# Fitting an antibody Fv to a LysR-type helix-turn-helix domain

This site on a LysR-type helix-turn-helix domain-containing protein from Pseudomonadota poses a mixed chemical problem. Its helices carry acidic, basic and hydrophobic side chains close together, while a neighboring loop and short strands expose polar backbone. A binder has to compensate for any polar groups it buries while also matching the shape of the surface.

Target sequence: MDKVAALRAFVAVAEAGGFSSAARRLEMAASSVVRSVDSLEESLGTVLFNRTTRQVTLSEAGATYYSRTKKLLEDLADADDLDRAQAT

Starting Fv: VH: EVQLVESGGGLVQPGGSLRLSCAASGFNFSGNEMNWVRQAPGKGLEWVSYIDSVLYVIYYADSVKGRFTISRDNAKNSLYLQMNSLRAEDTAVYYCARETTVHLDSKLYLLMDYWGQGTLVTVSS VL: DIVMTQSPLSLPVTPGEPASISCRSSQSLLNDFGNNALDWYLQKPGQSPQLLIYLVSNRFSGVPDRFSGSGSGTDFTLKISRVEAEDVGVYYCMQNLEFKTFGQGTRLEIK

Here is the predicted structure of the unmutated complex.
């Protein structure tokens, strides 16, 4: 499992309000987004989304994980910004 | 206190270029999606472009695709819009707007909660 | 692309009376999470737009409770129960499902 890609898929689904919308934003197949989130939940041993036939919501674990992983992705993006040294 | 301040607007001839800047302060800029939205004089709002900071996603309205480039410099807390091959119909006030997350009953949603004051771009002979 | 259509485009209102603004989308705004991604903005004269309502019916911080939103799918309504002088401006609906598209705007004015 590509962990960073799975985290991006999870964050995108949470923010876009759906797997199809997240897939469009990431330019990925919807099935690939679903599999990435499923693999992440399996790896963590918990569900991140409560999924019913009517709707999907963040679980309590999902809400906590969203906040933590959004921060991790921010820090990764900051680390990738090699021009940042100019701002100090 | 959150602030967004646009600059770089002015008068330019058709076919010319301008670079708009949006200086952010009072929040963690690097974690927010950012938008450019424009408003032609006496007209309605038109979304122009968006950039996120963590998913590496950039999008443009069809009317500007290929001519405008959105970028950001997180170290300088700044958003940019490079506008090339300008046309008369690009005449507008250009706003930058941040997106922020709200949580509603275990649901997450992003909304544009702060807009700058705008900078006027006039494309005229 | 999703087209947003507002009516009326001009809305003169007597102070103290209700006002209603309609917004229609060319496609359903319902996402997979069961949310309709429809927001309302107000642009007062000489100001930048400000968020009023998000997700159809949720008032943003500081928005008076005389503002309410309703609707689902493709049909949405903003209501002001008693219009005040400070409510003058242009009201925009915006879809937030496939990036962002604004309606044409409804100019609310006191007659």
């Amino acid at each position: 499992m590509d962990k960073v890609a799975a985290l991006r898929a999870f964050v995108a689904v949470a923010e876009a309000g759906g797997f199809s919308s997240a897939a469009r934003r990431l330019e990925m197949a919807a099935s690939s987004v679903v599999r990435s989130v499923d693999s992440l939940e399996e790896s963590l041993g918990t569900v991140l989304f409560n999924r019913t036939t009517r709707q999907v919501t963040l679980s309590e674990a999902g809400a906590t994980y969203y906040s933590r992983t959004k921060k991790l992705l921010e820090d990764l993006a900051d680390a990738d910004d090699l021009d940042r040294a100019q701002a100090t | 206190e959150v602030q967004l301040v646009e600059s770089g607007g002015g008068l330019v001839q058709p076919g010319g270029s301008l670079r708009l800047s949006c200086a952010a302060s009072g929040f963690n800029f690097s974690g927010n999606e950012m938008n450019w939205v424009r408003q032609a004089p006496g007209k309605g709002l038109e979304w122009v472009s968006y950039i996120d900071s963590v998913l590496y996603v950039i999008y443009y309205a069809d009317s500007v695709k290929g001519r405008f480039t959105i970028s950001r410099d997180n170290a300088k807390n700044s958003l940019y819009l490079q506008m090339n091959s300008l046309r008369a119909e690009d005449t507008a006030v250009y706003y930058c707007a941040r997106e922020t997350t709200v949580h509603l009953d275990s649901k997450l949603y992003l909304l544009m909660d702060y807009w700058g004051q705008g900078t006027l771009v006039t494309v005229s002979s | 692309d999703i087209v947003m259509t507002q009516s009326p485009l001009s809305l003169p209102v007597t102070p103290g009376e209700p006002a209603s603004i309609s917004c229609r989308s060319s496609q359903s705004l319902l996402n997979d999470f069961g949310n309709n991604a429809l927001d309302w903005y107000l642009q007062k004269p000489g100001q930048s737009p400000q968020l009023l309502i998000y997700l159809v019916s949720n008032r943003f911080s500081g928005v008076p409770d005389r503002f309410s939103g309703s609707g689902s799918g493709t049909d949405f309504t903003l209501k002001i129960s008693r219009v005040e002088a400070e409510d003058v401006g242009v009201y925009y609906c915006m879809q937030n499902l496939e990036f962002k598209t604004f309606g044409q705007g409804t100019r609310l004015e006191i007659k």

All structures and outcomes here were predicted by computer, and none was tested experimentally. The prefixes H: and L: mark the antibody's heavy and light chains, and target residues have no prefix. Numbering is sequential along each chain.

## L:D32I

In CDR-L1, L:D32 lay against G18 and hydrogen-bonded to the backbone of G17 and F19. Replacing it with isoleucine sharply reduced predicted binding, and the starting Fv remained the working design. The mutant could not be placed reliably. A hydrocarbon side chain probably suited this row of exposed peptide groups poorly.

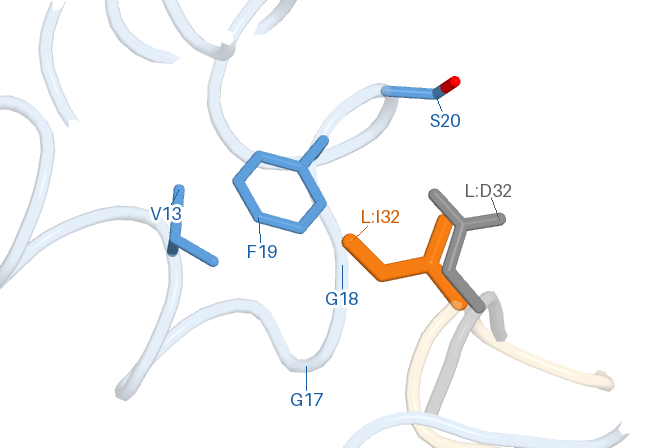
L:D32I, overlaid on the earlier pose near G17, G18 and F19, with the old side chain gray, the new one orange and target residues blue. Here and below, any dashes link polar atoms that lie close in one sampled model; a bond that most other predictions lack is treated as absent in the text.

## H:L108F

H:L108 of CDR-H3 rested against E15, L58 and Y66. With phenylalanine there, computed binding went down, so leucine stayed. No dependable pose emerged, but a rigid ring may have fitted less well than the smaller, branched side chain.

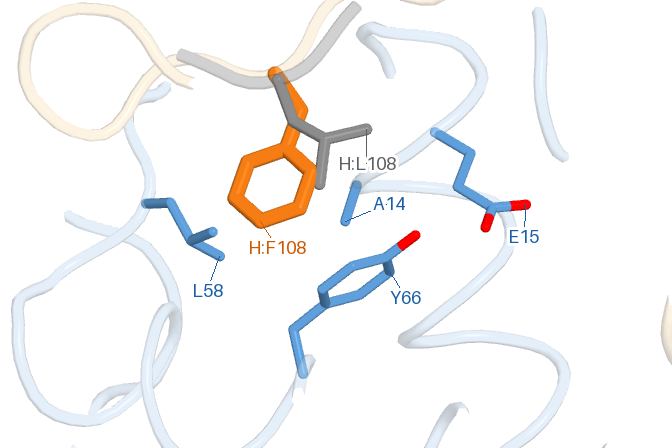
H:L108F beside A14, E15, L58 and Y66.

## H:S30R

H:S30 in CDR-H1 only grazed D78. Arginine was predicted to strengthen binding and entered the working design. It formed a salt bridge with D78, while H:L55 gained contact with V11 and a close approach between the acids H:D73 and D81 disappeared. Greater reach toward this acidic helix plausibly helped.

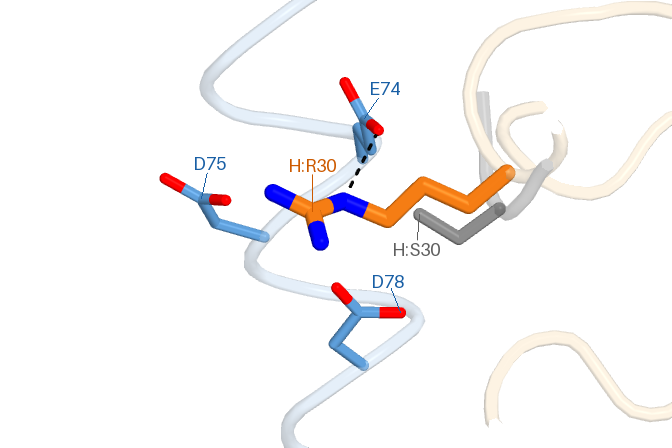
H:S30R near E74, D75 and D78.

## H:N32H, L:N31R and L:D32E

H:N32 had no lasting target contact, L:N31 touched G17, and L:D32 bonded to the G17–F19 backbone. Mutating them together improved predicted binding, and all three mutations were kept.

H:H32 remained out of contact and L:R31 still touched G17. L:E32 retained the earlier hydrogen bonds and added others to S20 and the V56 backbone. Elsewhere, H:R30 gained a bond to the E74 backbone and H:Y56 lost one to D80. The longer acid's wider network was a plausible contributor, although no mutation was isolated.

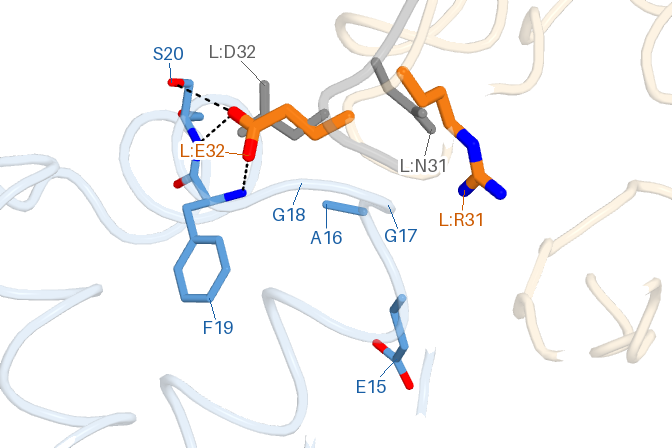
L:D32E and L:N31R along target residues E15 to S20.

## H:K107R

H:K107 in CDR-H3 hydrogen-bonded to Q55 and leaned on T57. Computed binding went up with arginine, which was carried forward. Its own contacts matched lysine's and did not explain the gain. Small shifts may have mattered: H:S106 now touched T57 and L:F99 touched R25, though H:Y59 lost its bond to the R25 backbone.

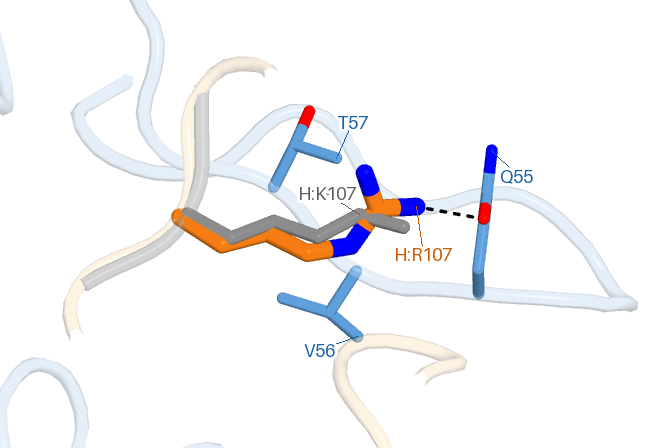
H:K107R beside Q55, V56 and T57.

## H:Y56D

The ring of H:Y56 in CDR-H2 lay against R8 and L26. Aspartate was predicted to weaken binding and was discarded. It only brushed R8, forming no salt bridge. Meanwhile H:R30 gained salt bridges to E74 and D75 but came close to the like-charged K71. An unpaired carboxylate may have been costly to bring near the interface.

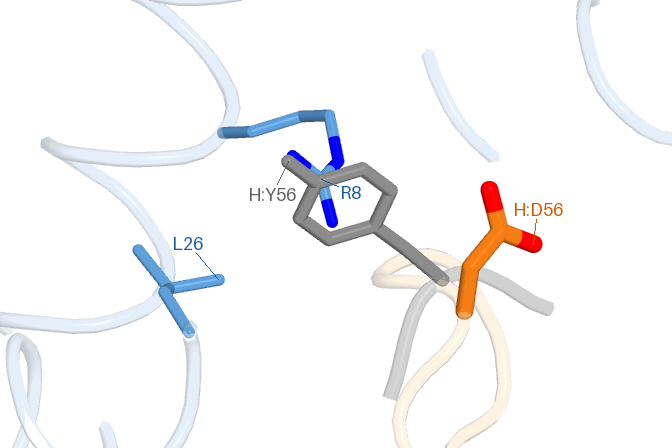
H:Y56D near R8 and L26.

## H:Y56G, H:H103Q, L:N35Q and L:N36T

Of these four residues, only H:Y56 made persistent target contacts, with R8 and L26. Predicted binding improved, and the quadruple mutant became the working design.

H:Q103 grazed A63, and the other three new residues made no lasting contact. L:R31 left G17 to hydrogen-bond with the E15 and A16 backbone, and H:Y59 recovered its bond to R25. L:E32 lost its packing against F19 and its bond to V56. Credit could not be assigned, but the tyrosine was dispensable in this combination, suggesting that aspartate's cost involved more than losing the ring.

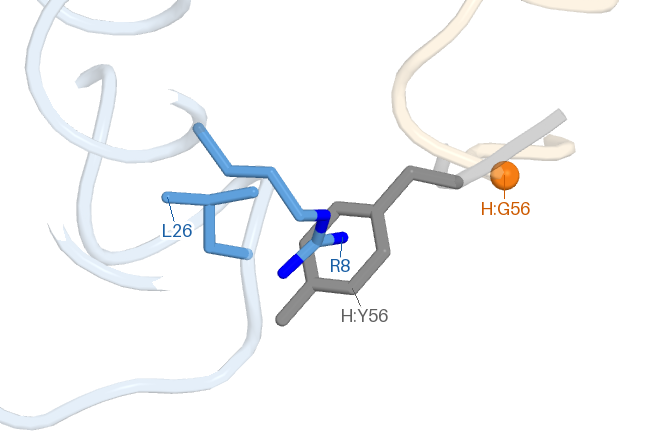
H:Y56G near R8 and L26.

## H:L108W

H:L108 now sat among A14, L58 and Y66. Tryptophan caused a large drop in computed binding and was rejected. It kept those neighbors and reached A63, while H:N28 gained a hydrogen bond to E74. The extra contacts did not account for the loss. As with phenylalanine, the ring was probably too bulky to fit comfortably.

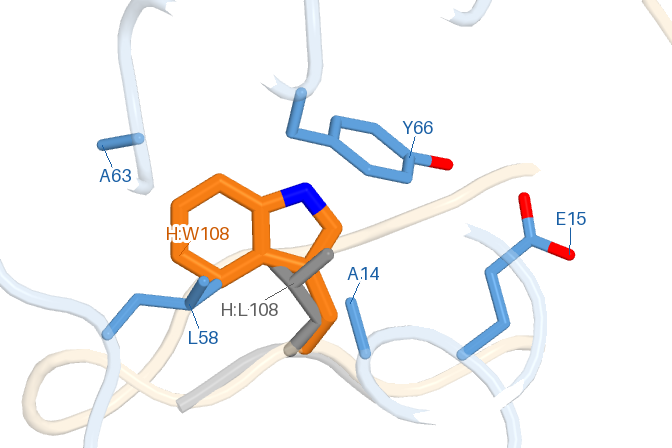
H:L108W among A14, E15, L58, A63 and Y66.

## H:S106T

H:S106 touched T57 and made a main-chain hydrogen bond with L58. Predicted binding was reduced by threonine, so serine was retained. The main-chain bond survived, but the T57 contact did not. Branching at the beta carbon may have hindered close approach to the strand.

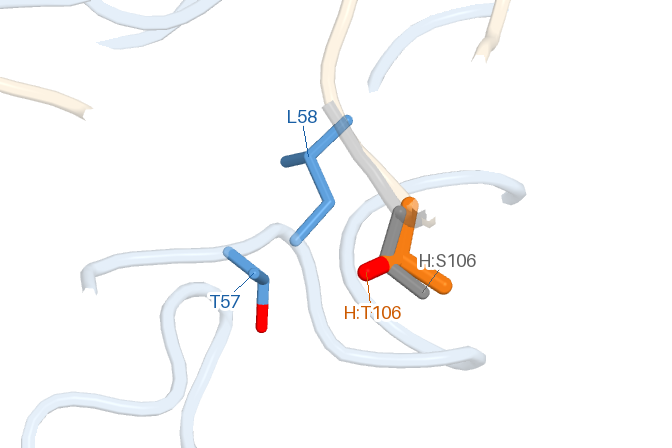
H:S106T beside T57 and L58.

## H:L108N

Here the leucine nestled among A14, L58 and Y66 became asparagine, which is similar in size but polar. Computed binding fell, and the working design was unchanged. Only the Y66 contact remained, although H:T101 gained packing and a hydrogen bond with Y66. Together with the aromatic mutants, this suggested a hollow that selects for both moderate size and hydrophobicity.

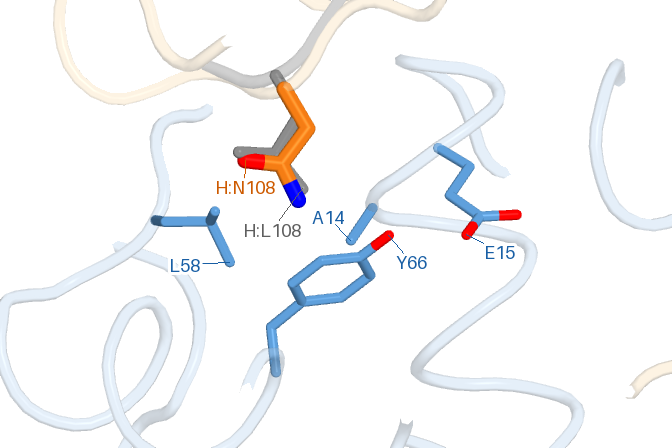
H:L108N among A14, E15, L58 and Y66.

## H:S106V

Valine replaced the serine that touched T57 and paired with the L58 backbone. This mutation was predicted to weaken binding greatly and was not kept. Like threonine, valine preserved the backbone bond and lost T57. Both are beta-branched, and valine's larger penalty suggested that the hydroxyl also mattered, though no bond to it was identified.

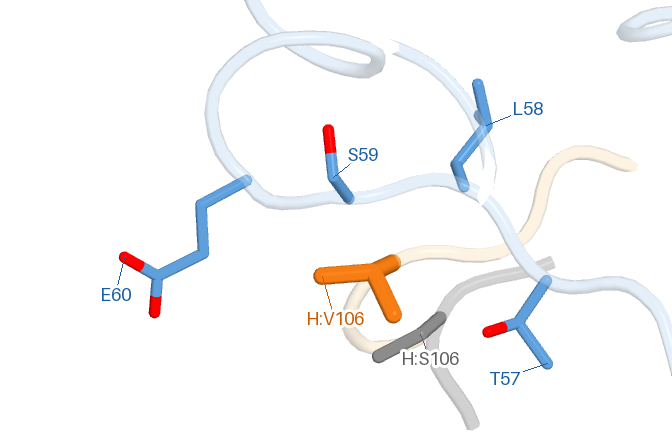
H:S106V alongside T57, L58, S59 and E60.

## L:F33Y

L:F33 in CDR-L1 was surrounded by V13, G17, G18, F19, F49 and V56, and made a main-chain bond with G17. Adding a hydroxyl lowered predicted binding, so phenylalanine stayed. Tyrosine kept the G17 bond, reached T57 and bonded to the A14 backbone, but lost V13, G18, F19 and F49. Satisfying the hydroxyl apparently displaced the ring from its hydrophobic seat.

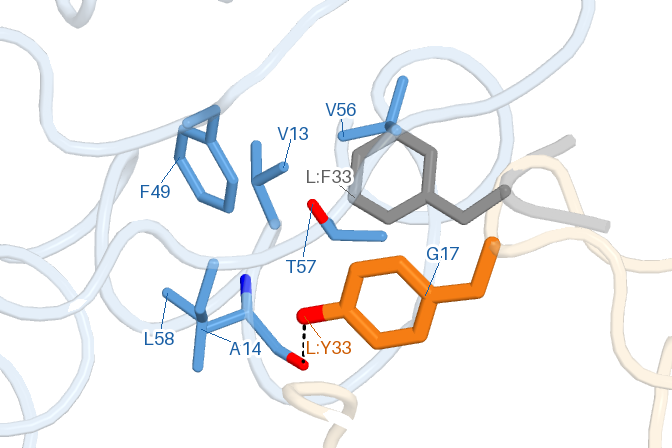
L:F33Y among V13, A14, G17, F49, V56 and T57.

## H:R30K, H:L110I, L:R31K and L:F33Y

H:R30 engaged E74 and D78, H:L110 touched E15, L:R31 bonded to the E15 and A16 backbone, and L:F33 filled its pocket. Computed binding went down steeply for the combined mutant, which was set aside. It yielded no trustworthy pose. L:F33Y had been unfavorable alone, but the other mutations' shares were unknown.

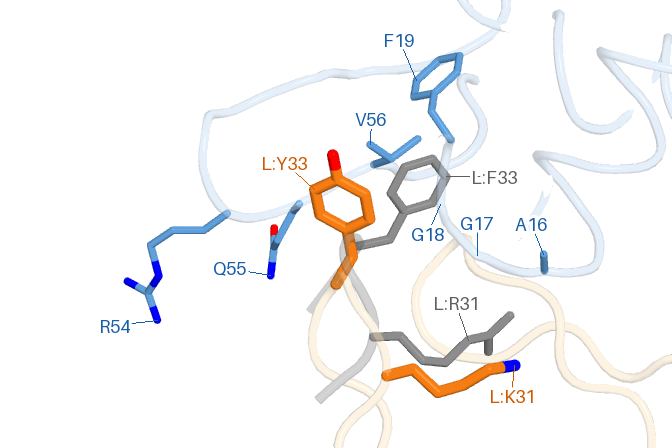
L:F33Y and L:R31K near A16 to F19 and R54 to V56.

## H:R30H

H:R30 formed a salt bridge with D78, and both touched E74 and bonded to its backbone. With histidine, predicted binding was essentially unchanged, and the working design kept arginine. Histidine held only the packing against E74, while H:N28 gained a hydrogen bond to that residue. The salt bridge thus seemed replaceable, perhaps through this compensation.

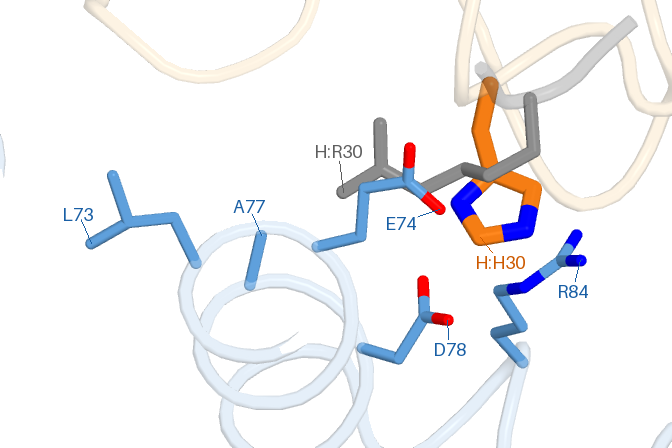
H:R30H near E74, A77 and D78.

## H:R30K, H:Y59W, H:R107L and L:E32G

All four original residues made hydrogen bonds: H:R30 to E74, H:Y59 to R25, H:R107 to Q55 and V56, and L:E32 to G17, F19 and S20. Predicted binding was greatly reduced, and none of the mutations was adopted.

H:K30 still paired with D78 but approached K71. H:W59 and H:L107 merely touched R25 and T57, respectively, and L:G32 kept only the main-chain bond to G17. The combined loss of hydrogen bonds was the likely cause.

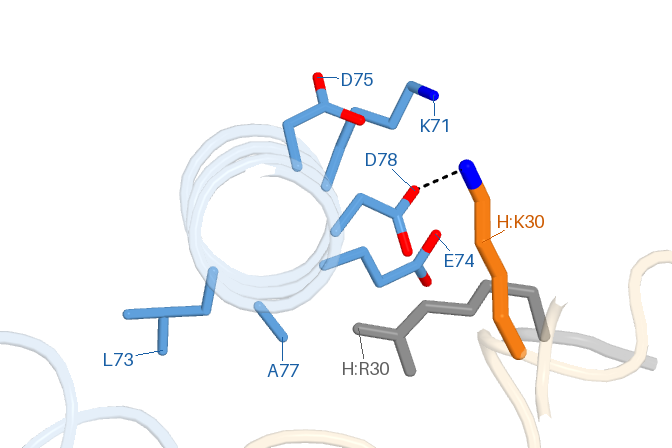
H:R30K near K71, E74, D75 and D78.

## What the predictions favor

The best design carried H:S30R, H:N32H, H:Y56G, H:H103Q, H:K107R, L:N31R, L:D32E, L:N35Q and L:N36T. It had a confidently modelled interface and far better predicted binding than the starting Fv.

Final Fv: VH: EVQLVESGGGLVQPGGSLRLSCAASGFNFRGHEMNWVRQAPGKGLEWVSYIDSVLGVIYYADSVKGRFTISRDNAKNSLYLQMNSLRAEDTAVYYCARETTVQLDSRLYLLMDYWGQGTLVTVSS VL: DIVMTQSPLSLPVTPGEPASISCRSSQSLLREFGQTALDWYLQKPGQSPQLLIYLVSNRFSGVPDRFSGSGSGTDFTLKISRVEAEDVGVYYCMQNLEFKTFGQGTRLEIK

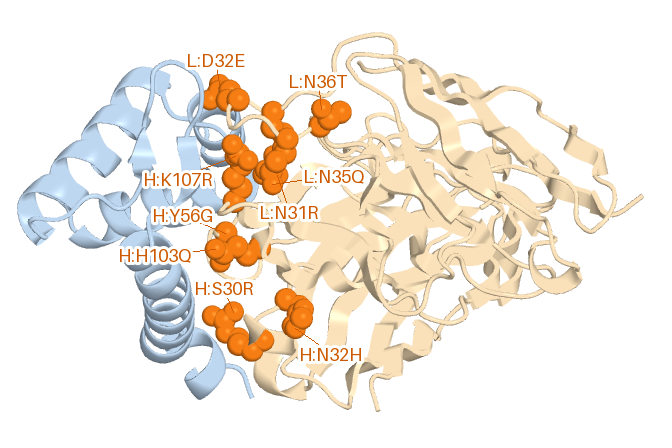
The final complex, with the target pale blue, the binder pale orange and mutated side chains as orange spheres.

The predictions favored two closely fitted hydrophobic anchors: leucine at H:108 against A14, L58 and Y66, and phenylalanine at L:33 against V13, F19, F49 and V56. Around them, they favored polar partners for the loop and strand: an acid at L:32 by F19 and S20, a small serine at H:106 beside L58, and arginine at H:107 by Q55. Arginine or histidine at H:30 suited the acidic helix. The contacts of H:V54 and H:L55 and the salt bridges from H:E33 to K70 and L:E98 to R24 persisted but were never probed.

The choices to avoid, according to these predictions, were aromatic rings or a polar amide at H:108, beta-branching at H:106, a ring hydroxyl at L:33, isoleucine at L:32 and aspartate at H:56.